# A nanobody against signal recognition particle 19 kDa protein

The target was the signal recognition particle 19 kDa protein of a Candidatus Bathyarchaeota archaeon.

Target sequence: MRSLCKVFTVKLPGKAIVWLVYLDANLPRRLGRKVPKSLAIEAPTLSELTEACKRLKLEFQLREDARYPRIWWGRRGYIIVDKFASKSKLLKTLALEIRRLRNEKAEYGRR

Starting nanobody: EVQLVESGGGLVQAGGSLRLSCVASGITISNRKMAWYRQPPGNERDWVATIGVVFIVYADSVKGRFTVSRDNAKNTLYLQMNSLEPEDTATYYCWDFKNKIWGQGTLVTVSS

Residues are numbered sequentially along each chain, not by an antibody convention. All structures and binding outcomes here came from computation, with nothing measured at the bench.

## The site

The site combined the target's Leu56, Leu58 and Phe84 with charged neighbours, including Lys57, Asp82 and Lys89. The nanobody's CDR2 lay against the nonpolar residues, and its Lys33, in CDR1, formed a salt bridge with Asp82. CDR3 reached from Phe84 toward the target's Pro13, while framework residues Trp47 and Asp60 met Lys89.

## The surface around the target's Phe84

When K33I+V57L was applied, binding was predicted to strengthen. The binder's Lys33 had rested against the target's Leu58 and paired with Asp82; Ile33 only brushed Lys57, Leu58 and Phe84, and the binder's Lys100 took up the salt bridge. In CDR2, Val57 had scarcely reached the target's Phe84, whereas the longer Leu57 lay against it. More nonpolar cover for that ring was a plausible benefit, although the replacements were not tested separately. This mutant became the running best.

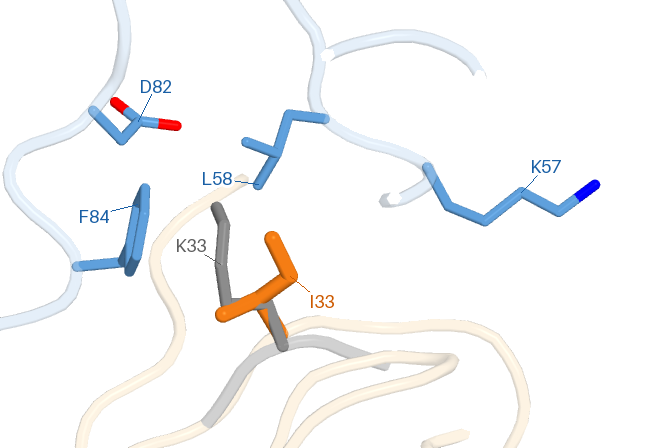
K33I, with the old side chain in gray, the new one in orange, and the target's Lys57, Leu58, Asp82 and Phe84 in blue. Dashes in these pictures mark polar contacts in a single prediction; some don't hold up in repeat predictions, and the text doesn't count them.

V54L+F97L left predicted binding about unchanged. The binder's Leu54 met the target's Leu56 as valine had. In CDR3, Leu97 kept phenylalanine's contacts with the target's Asp82 and Phe84 but lost Lys83, suggesting that an aromatic ring was not essential there. Neither replacement was kept.

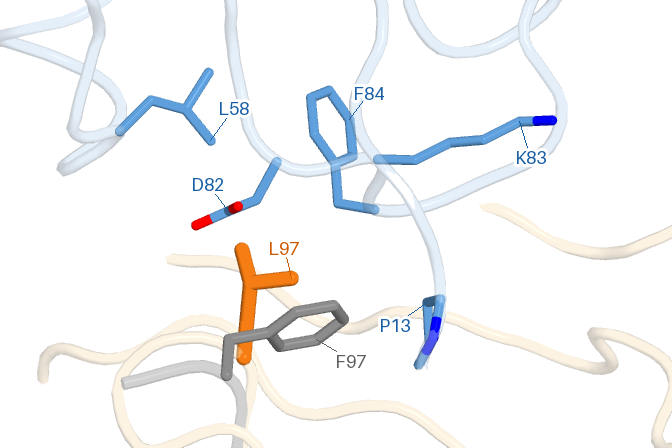
F97L beside the target's Pro13, Leu58, Asp82, Lys83 and Phe84.

Modelled binding with L57Q worsened. The binder's Gln57 left the target's Phe84, lying instead against Ala85 and Lys89 and hydrogen-bonding to Thr93. The new polar bond apparently did not repay the loss of leucine's nonpolar contact with the ring, and Leu57 stayed.

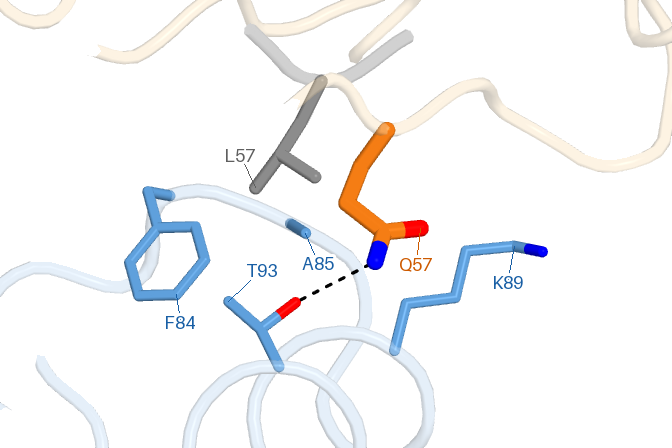
L57Q with the target's Phe84, Ala85, Lys89 and Thr93.

With I33R+L57E, binding was expected to weaken greatly. The mutant could not be placed reliably on the target, so its contacts were unknown. Both replacements put a charge where a nonpolar side chain had bordered the target's Phe84. The cost of shedding water from those charges may have been responsible, and the pair was dropped.

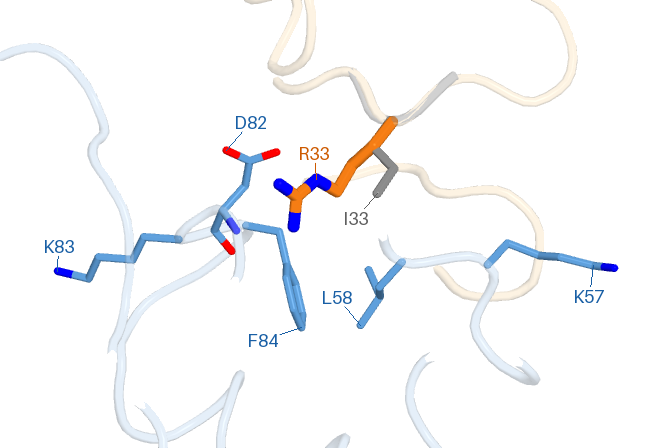
I33R laid onto the earlier design's pose, near the target's Lys57, Leu58, Asp82 and Phe84.

A59S made little difference to computed binding. The binder's alanine and its replacement both merely grazed the target's Lys89, so the added hydroxyl seemed to have little to engage. The running best kept Ala59.

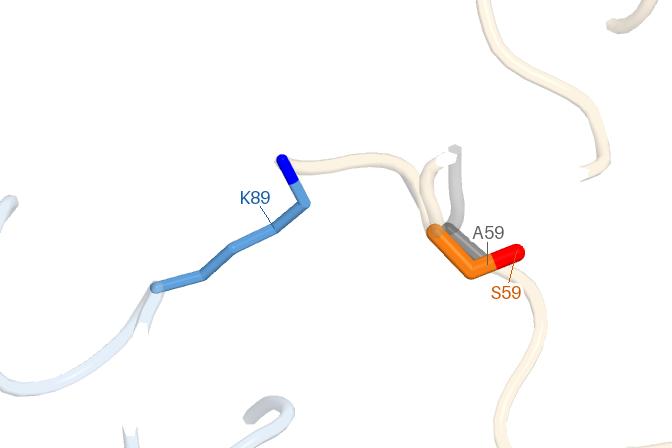
A59S near the target's Lys89.

## CDR3 and the tip of CDR2

Predicted binding with V53I+W95Y improved. The binder's Ile53 lay along the target's Lys57, as valine had. Trp95 had covered the target's Leu12 and Pro13; the smaller Tyr95 kept only Pro13, which the binder's Phe97 now also reached. The slimmer ring may have let CDR3 settle differently, but the contacts gave no clear explanation. Both replacements entered the running best.

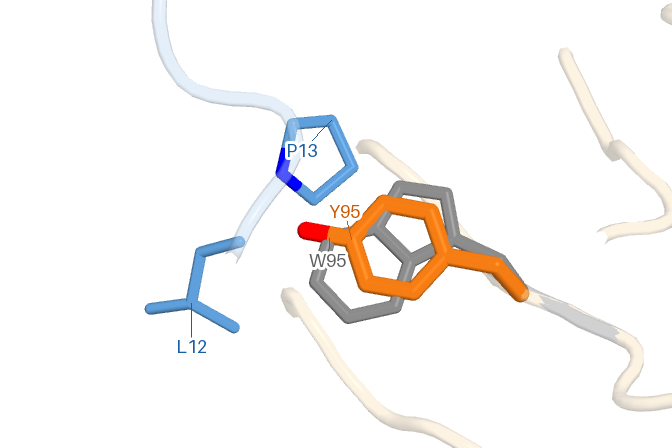
W95Y beside the target's Leu12 and Pro13.

When F97V was applied, the modelled interaction strengthened. The binder's Val97 gave up the target's Pro13 but retained Asp82 and Phe84. Meanwhile its neighbour Lys98 gained a salt bridge with the target's Glu59, and the binder's Leu57 reached Lys89. A compact side chain probably allowed the surrounding residues a better fit. Val97 was carried forward.

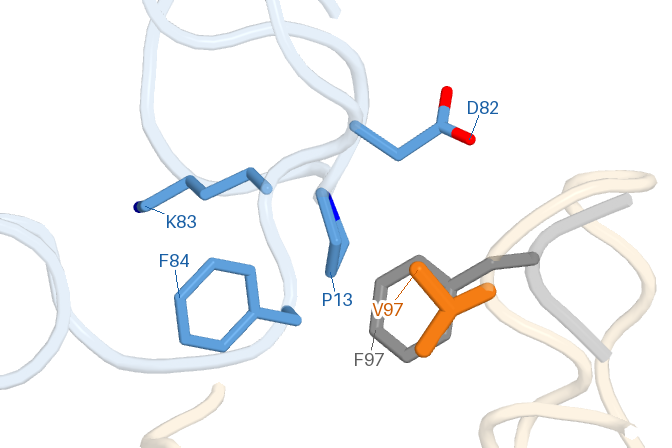
F97V with the target's Pro13, Asp82, Lys83 and Phe84.

V54T+V97Y weakened predicted binding. The binder's Val54 had rested on the target's Leu56 and Lys57, whereas the more polar Thr54 only skimmed Leu56, Glu97 and Arg100. Tyr97 restored contact with the target's Pro13, but the bridge from the binder's Lys98 to Glu59 disappeared, and its Phe55 exchanged the target's Leu58 for Thr93. Either replacement could have done the harm, and neither was retained.

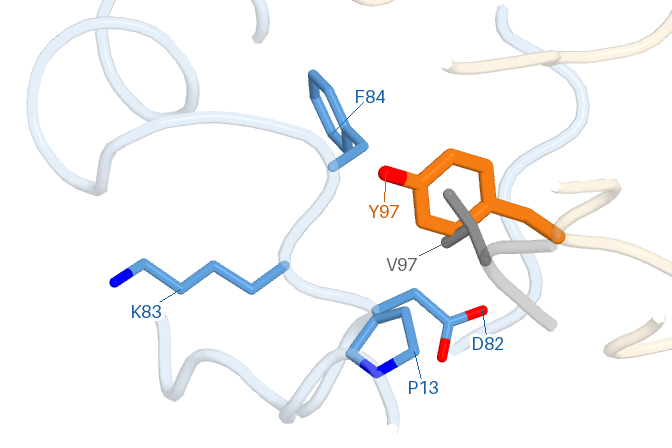
V97Y among the target's Pro13, Asp82, Lys83 and Phe84.

Computed binding with I53E+V97Y worsened sharply. The binder's Glu53 still lay against the target's Lys57, without forming a salt bridge. Tyr97 gained the target's Pro13 and lost Asp82, while the binder's Val54, Leu57 and Lys98 lost contacts with Lys57, Lys89 and Glu59, respectively. A large ring at position 97 again seemed to disturb the fit, although the glutamate may have contributed. The running best stood.

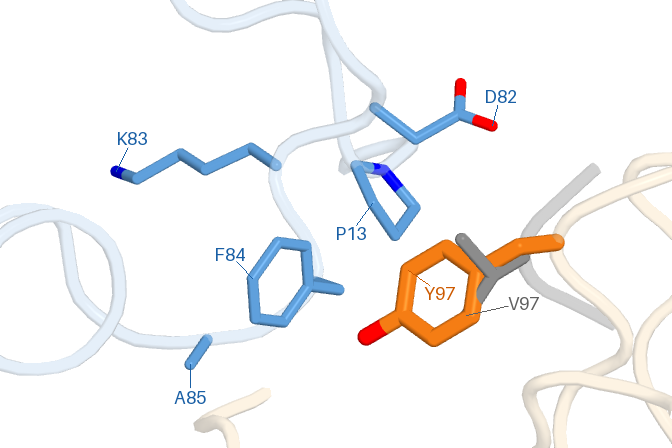
V97Y with the target's Pro13, Asp82, Phe84 and Ala85.

## The body of CDR2 and its neighbours

When I33R+T50I was applied, predicted binding fell steeply, and no dependable pose emerged. The binder's Thr50 had touched the target's Phe84 and hydrogen-bonded to its backbone, a bond that an isoleucine side chain cannot make. Arg33 again brought bulk and charge beside the target's Leu58 and Phe84. Their separate effects could not be judged, and both were discarded.

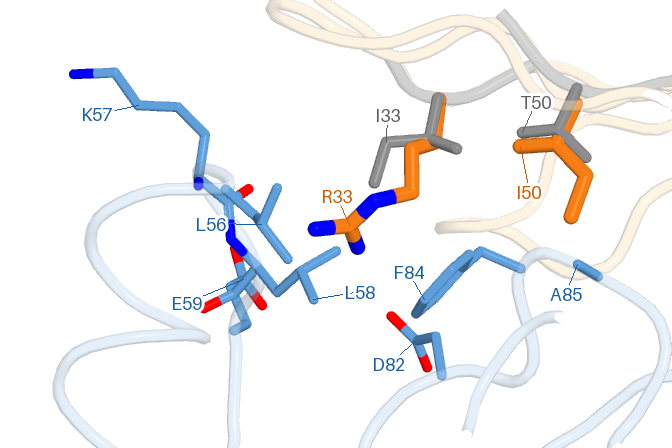
I33R+T50I laid onto the earlier design's pose, near the target's Lys57, Leu58, Asp82 and Phe84.

F55P+Y58W weakened binding in the model. The binder's Phe55 had spanned the target's Leu56, Leu58 and Phe84, but Pro55 made no lasting contact. Nearby, the binder's Val54 lost its contacts, and Ile53 moved from the target's Lys57 to Phe84. Trp58, like the tyrosine before it, hardly reached the target's Lys89, so losing the phenylalanine was the likelier cause. The mutant was set aside.

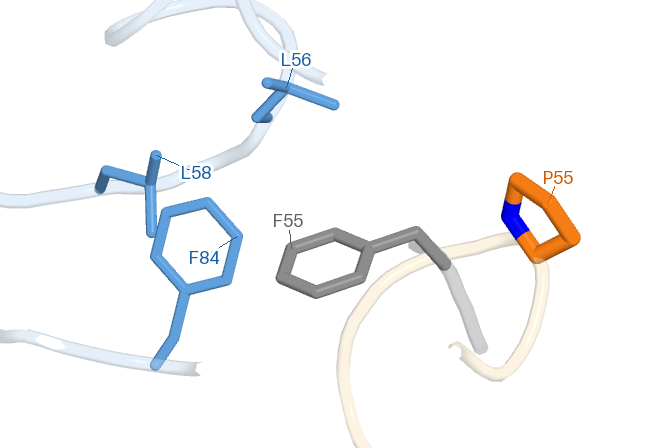
F55P beside the target's Leu56, Leu58 and Phe84.

Expected binding with Y58L+Y95D worsened. The binder's position 58 remained at the fringe of the target's Lys89. Tyr95, by now only brushing the target's Gly14, gave way to an aspartate with no stable contact. The binder's Lys100 also lost its salt bridge with Asp82, though it escaped the like charge of the target's Lys15. The new acid may have unsettled CDR3, and both tyrosines were kept.

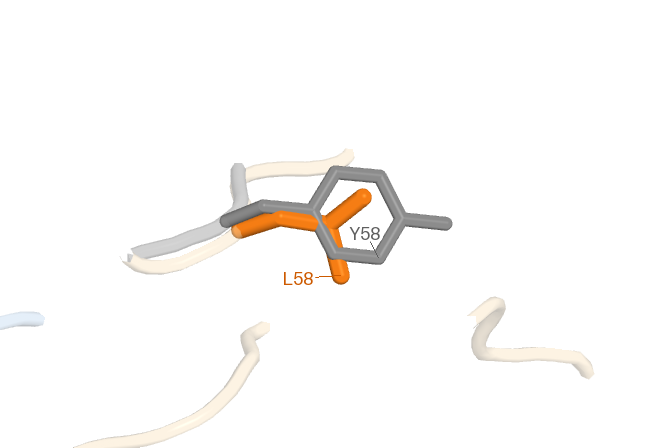
Y58L, with no target residue close enough to be drawn.

With I53E+K98H, binding was predicted to stay much the same. The binder's Glu53 maintained contact with the target's Lys57, and His98 traded lysine's salt bridge with the target's Glu59 for a hydrogen bond to Asp82. Unless the replacements offset each other, both positions had some latitude, which pointed toward Tyr97 as the main liability in I53E+V97Y. The running best did not change.

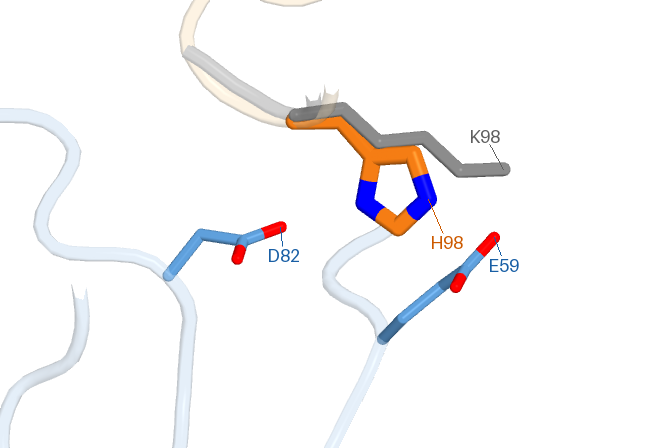
K98H with the target's Glu59 and Asp82.

T50V+I53E greatly weakened predicted binding. The binder's Glu53 again lay along the target's Lys57. Val50, close to threonine in shape, still touched the target's Phe84 but had no hydroxyl to bond with its backbone. Because Glu53 had been tolerated alongside His98, the missing hydrogen bond was the more probable cause. Neither replacement was adopted.

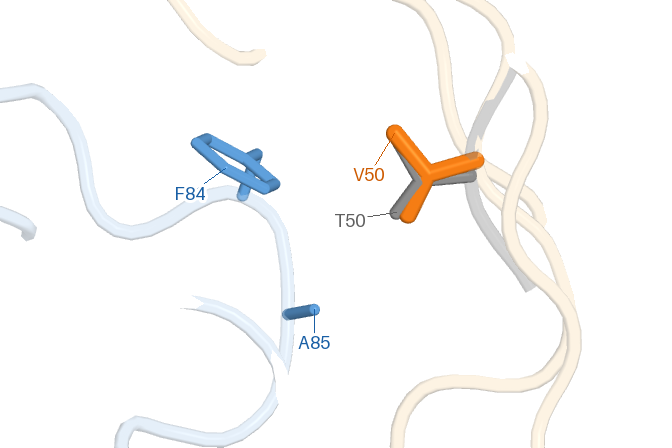
T50V beside the target's Phe84 and Ala85.

Modelled binding with F55A worsened markedly. The binder's Ala55 held none of the ring's contacts with the target's Leu56, Leu58 and Phe84, and the whole pose shifted. The binder's Ile53 and Val54 came away from the target's Lys57, and Lys98 no longer rested against Glu59. This single replacement suggested that Phe55 anchored the nanobody in the nonpolar patch, so it remained.

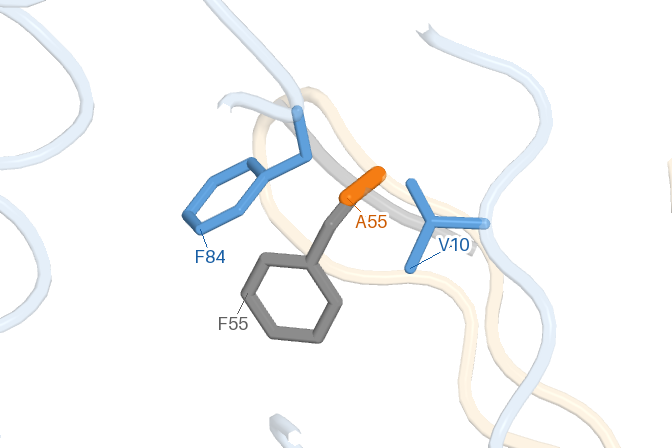
F55A, with the old binder laid onto the new pose and the target's Val10 and Phe84 drawn.

When V54P+F55D was applied, the computed interaction weakened. The binder's Pro54 kept the target's Leu56 but lost Lys57, and Ile53 again moved from Lys57 to Phe84. Asp55 abandoned the nonpolar patch for a salt bridge with the target's Arg100. That charge pair apparently could not make up for the ring, although the proline may also have mattered. The pair was not carried forward.

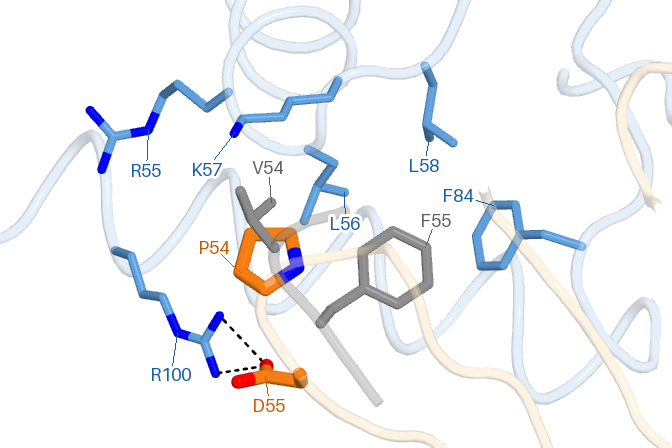
V54P+F55D with the target's Leu56, Lys57, Leu58, Phe84 and Arg100.

I53V left predicted binding essentially unchanged. Valine lay along the target's Lys57 just as the binder's isoleucine had, and Ile53 stayed. The extra carbon thus seemed to add little, hinting that the earlier gain from V53I+W95Y owed more to the tyrosine.

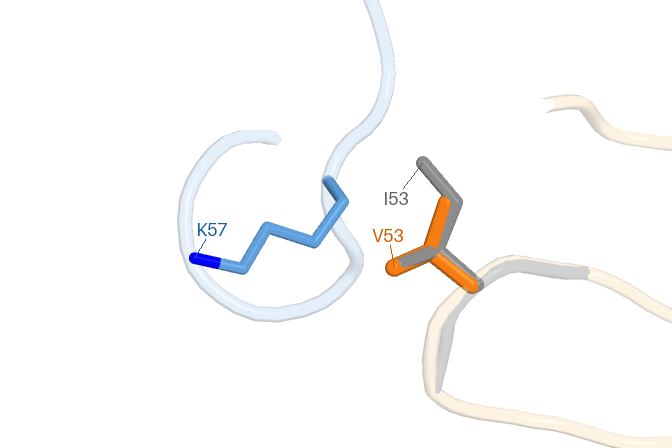
I53V beside the target's Lys57.

## The assembled interface

The best design overall carried K33I+V53I+V57L+W95Y+F97V. It was predicted to bind far better than the starting nanobody, and its interface was modelled with confidence.

Final nanobody: EVQLVESGGGLVQAGGSLRLSCVASGITISNRIMAWYRQPPGNERDWVATIGIVFILYADSVKGRFTVSRDNAKNTLYLQMNSLEPEDTATYYCYDVKNKIWGQGTLVTVSS

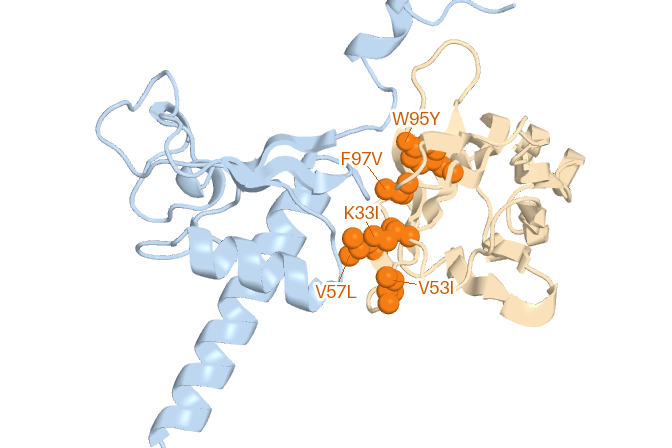
The whole final complex, with the target in pale blue, the binder in pale orange, and side chains that differ from the start as orange spheres.

## What the target favored

The predictions favored a close nonpolar fit around the target's Leu56, Leu58 and Phe84. On the binder, this meant a large nonpolar ring at position 55, leucine at 57 and a compact valine at 97, with Val54 alongside. Thr50 appeared to supply an important hydroxyl for the backbone of Phe84. Ile33 and Tyr95 belonged to improved mutants, although neither was tested alone.

Around this core, the binder's Trp47 covered the target's Ala85, Ser86 and Lys89. Modelled salt bridges joined the binder's Asp60, Lys98 and Lys100 to the target's Lys89, Glu59 and Asp82, respectively. Binder positions 53 and 59, and probably 98, tolerated some variation.

The predictions argued most directly against alanine at binder position 55, glutamine at 57 and a return to phenylalanine at 97. Paired replacements also cautioned against removing the hydroxyl at 50, and against Arg33, Pro55, Asp55, Glu57, Asp95 and Tyr97. At positions 55 and 57, no mutant that traded nonpolar contact for a hydrogen bond or salt bridge matched the running best in predicted binding.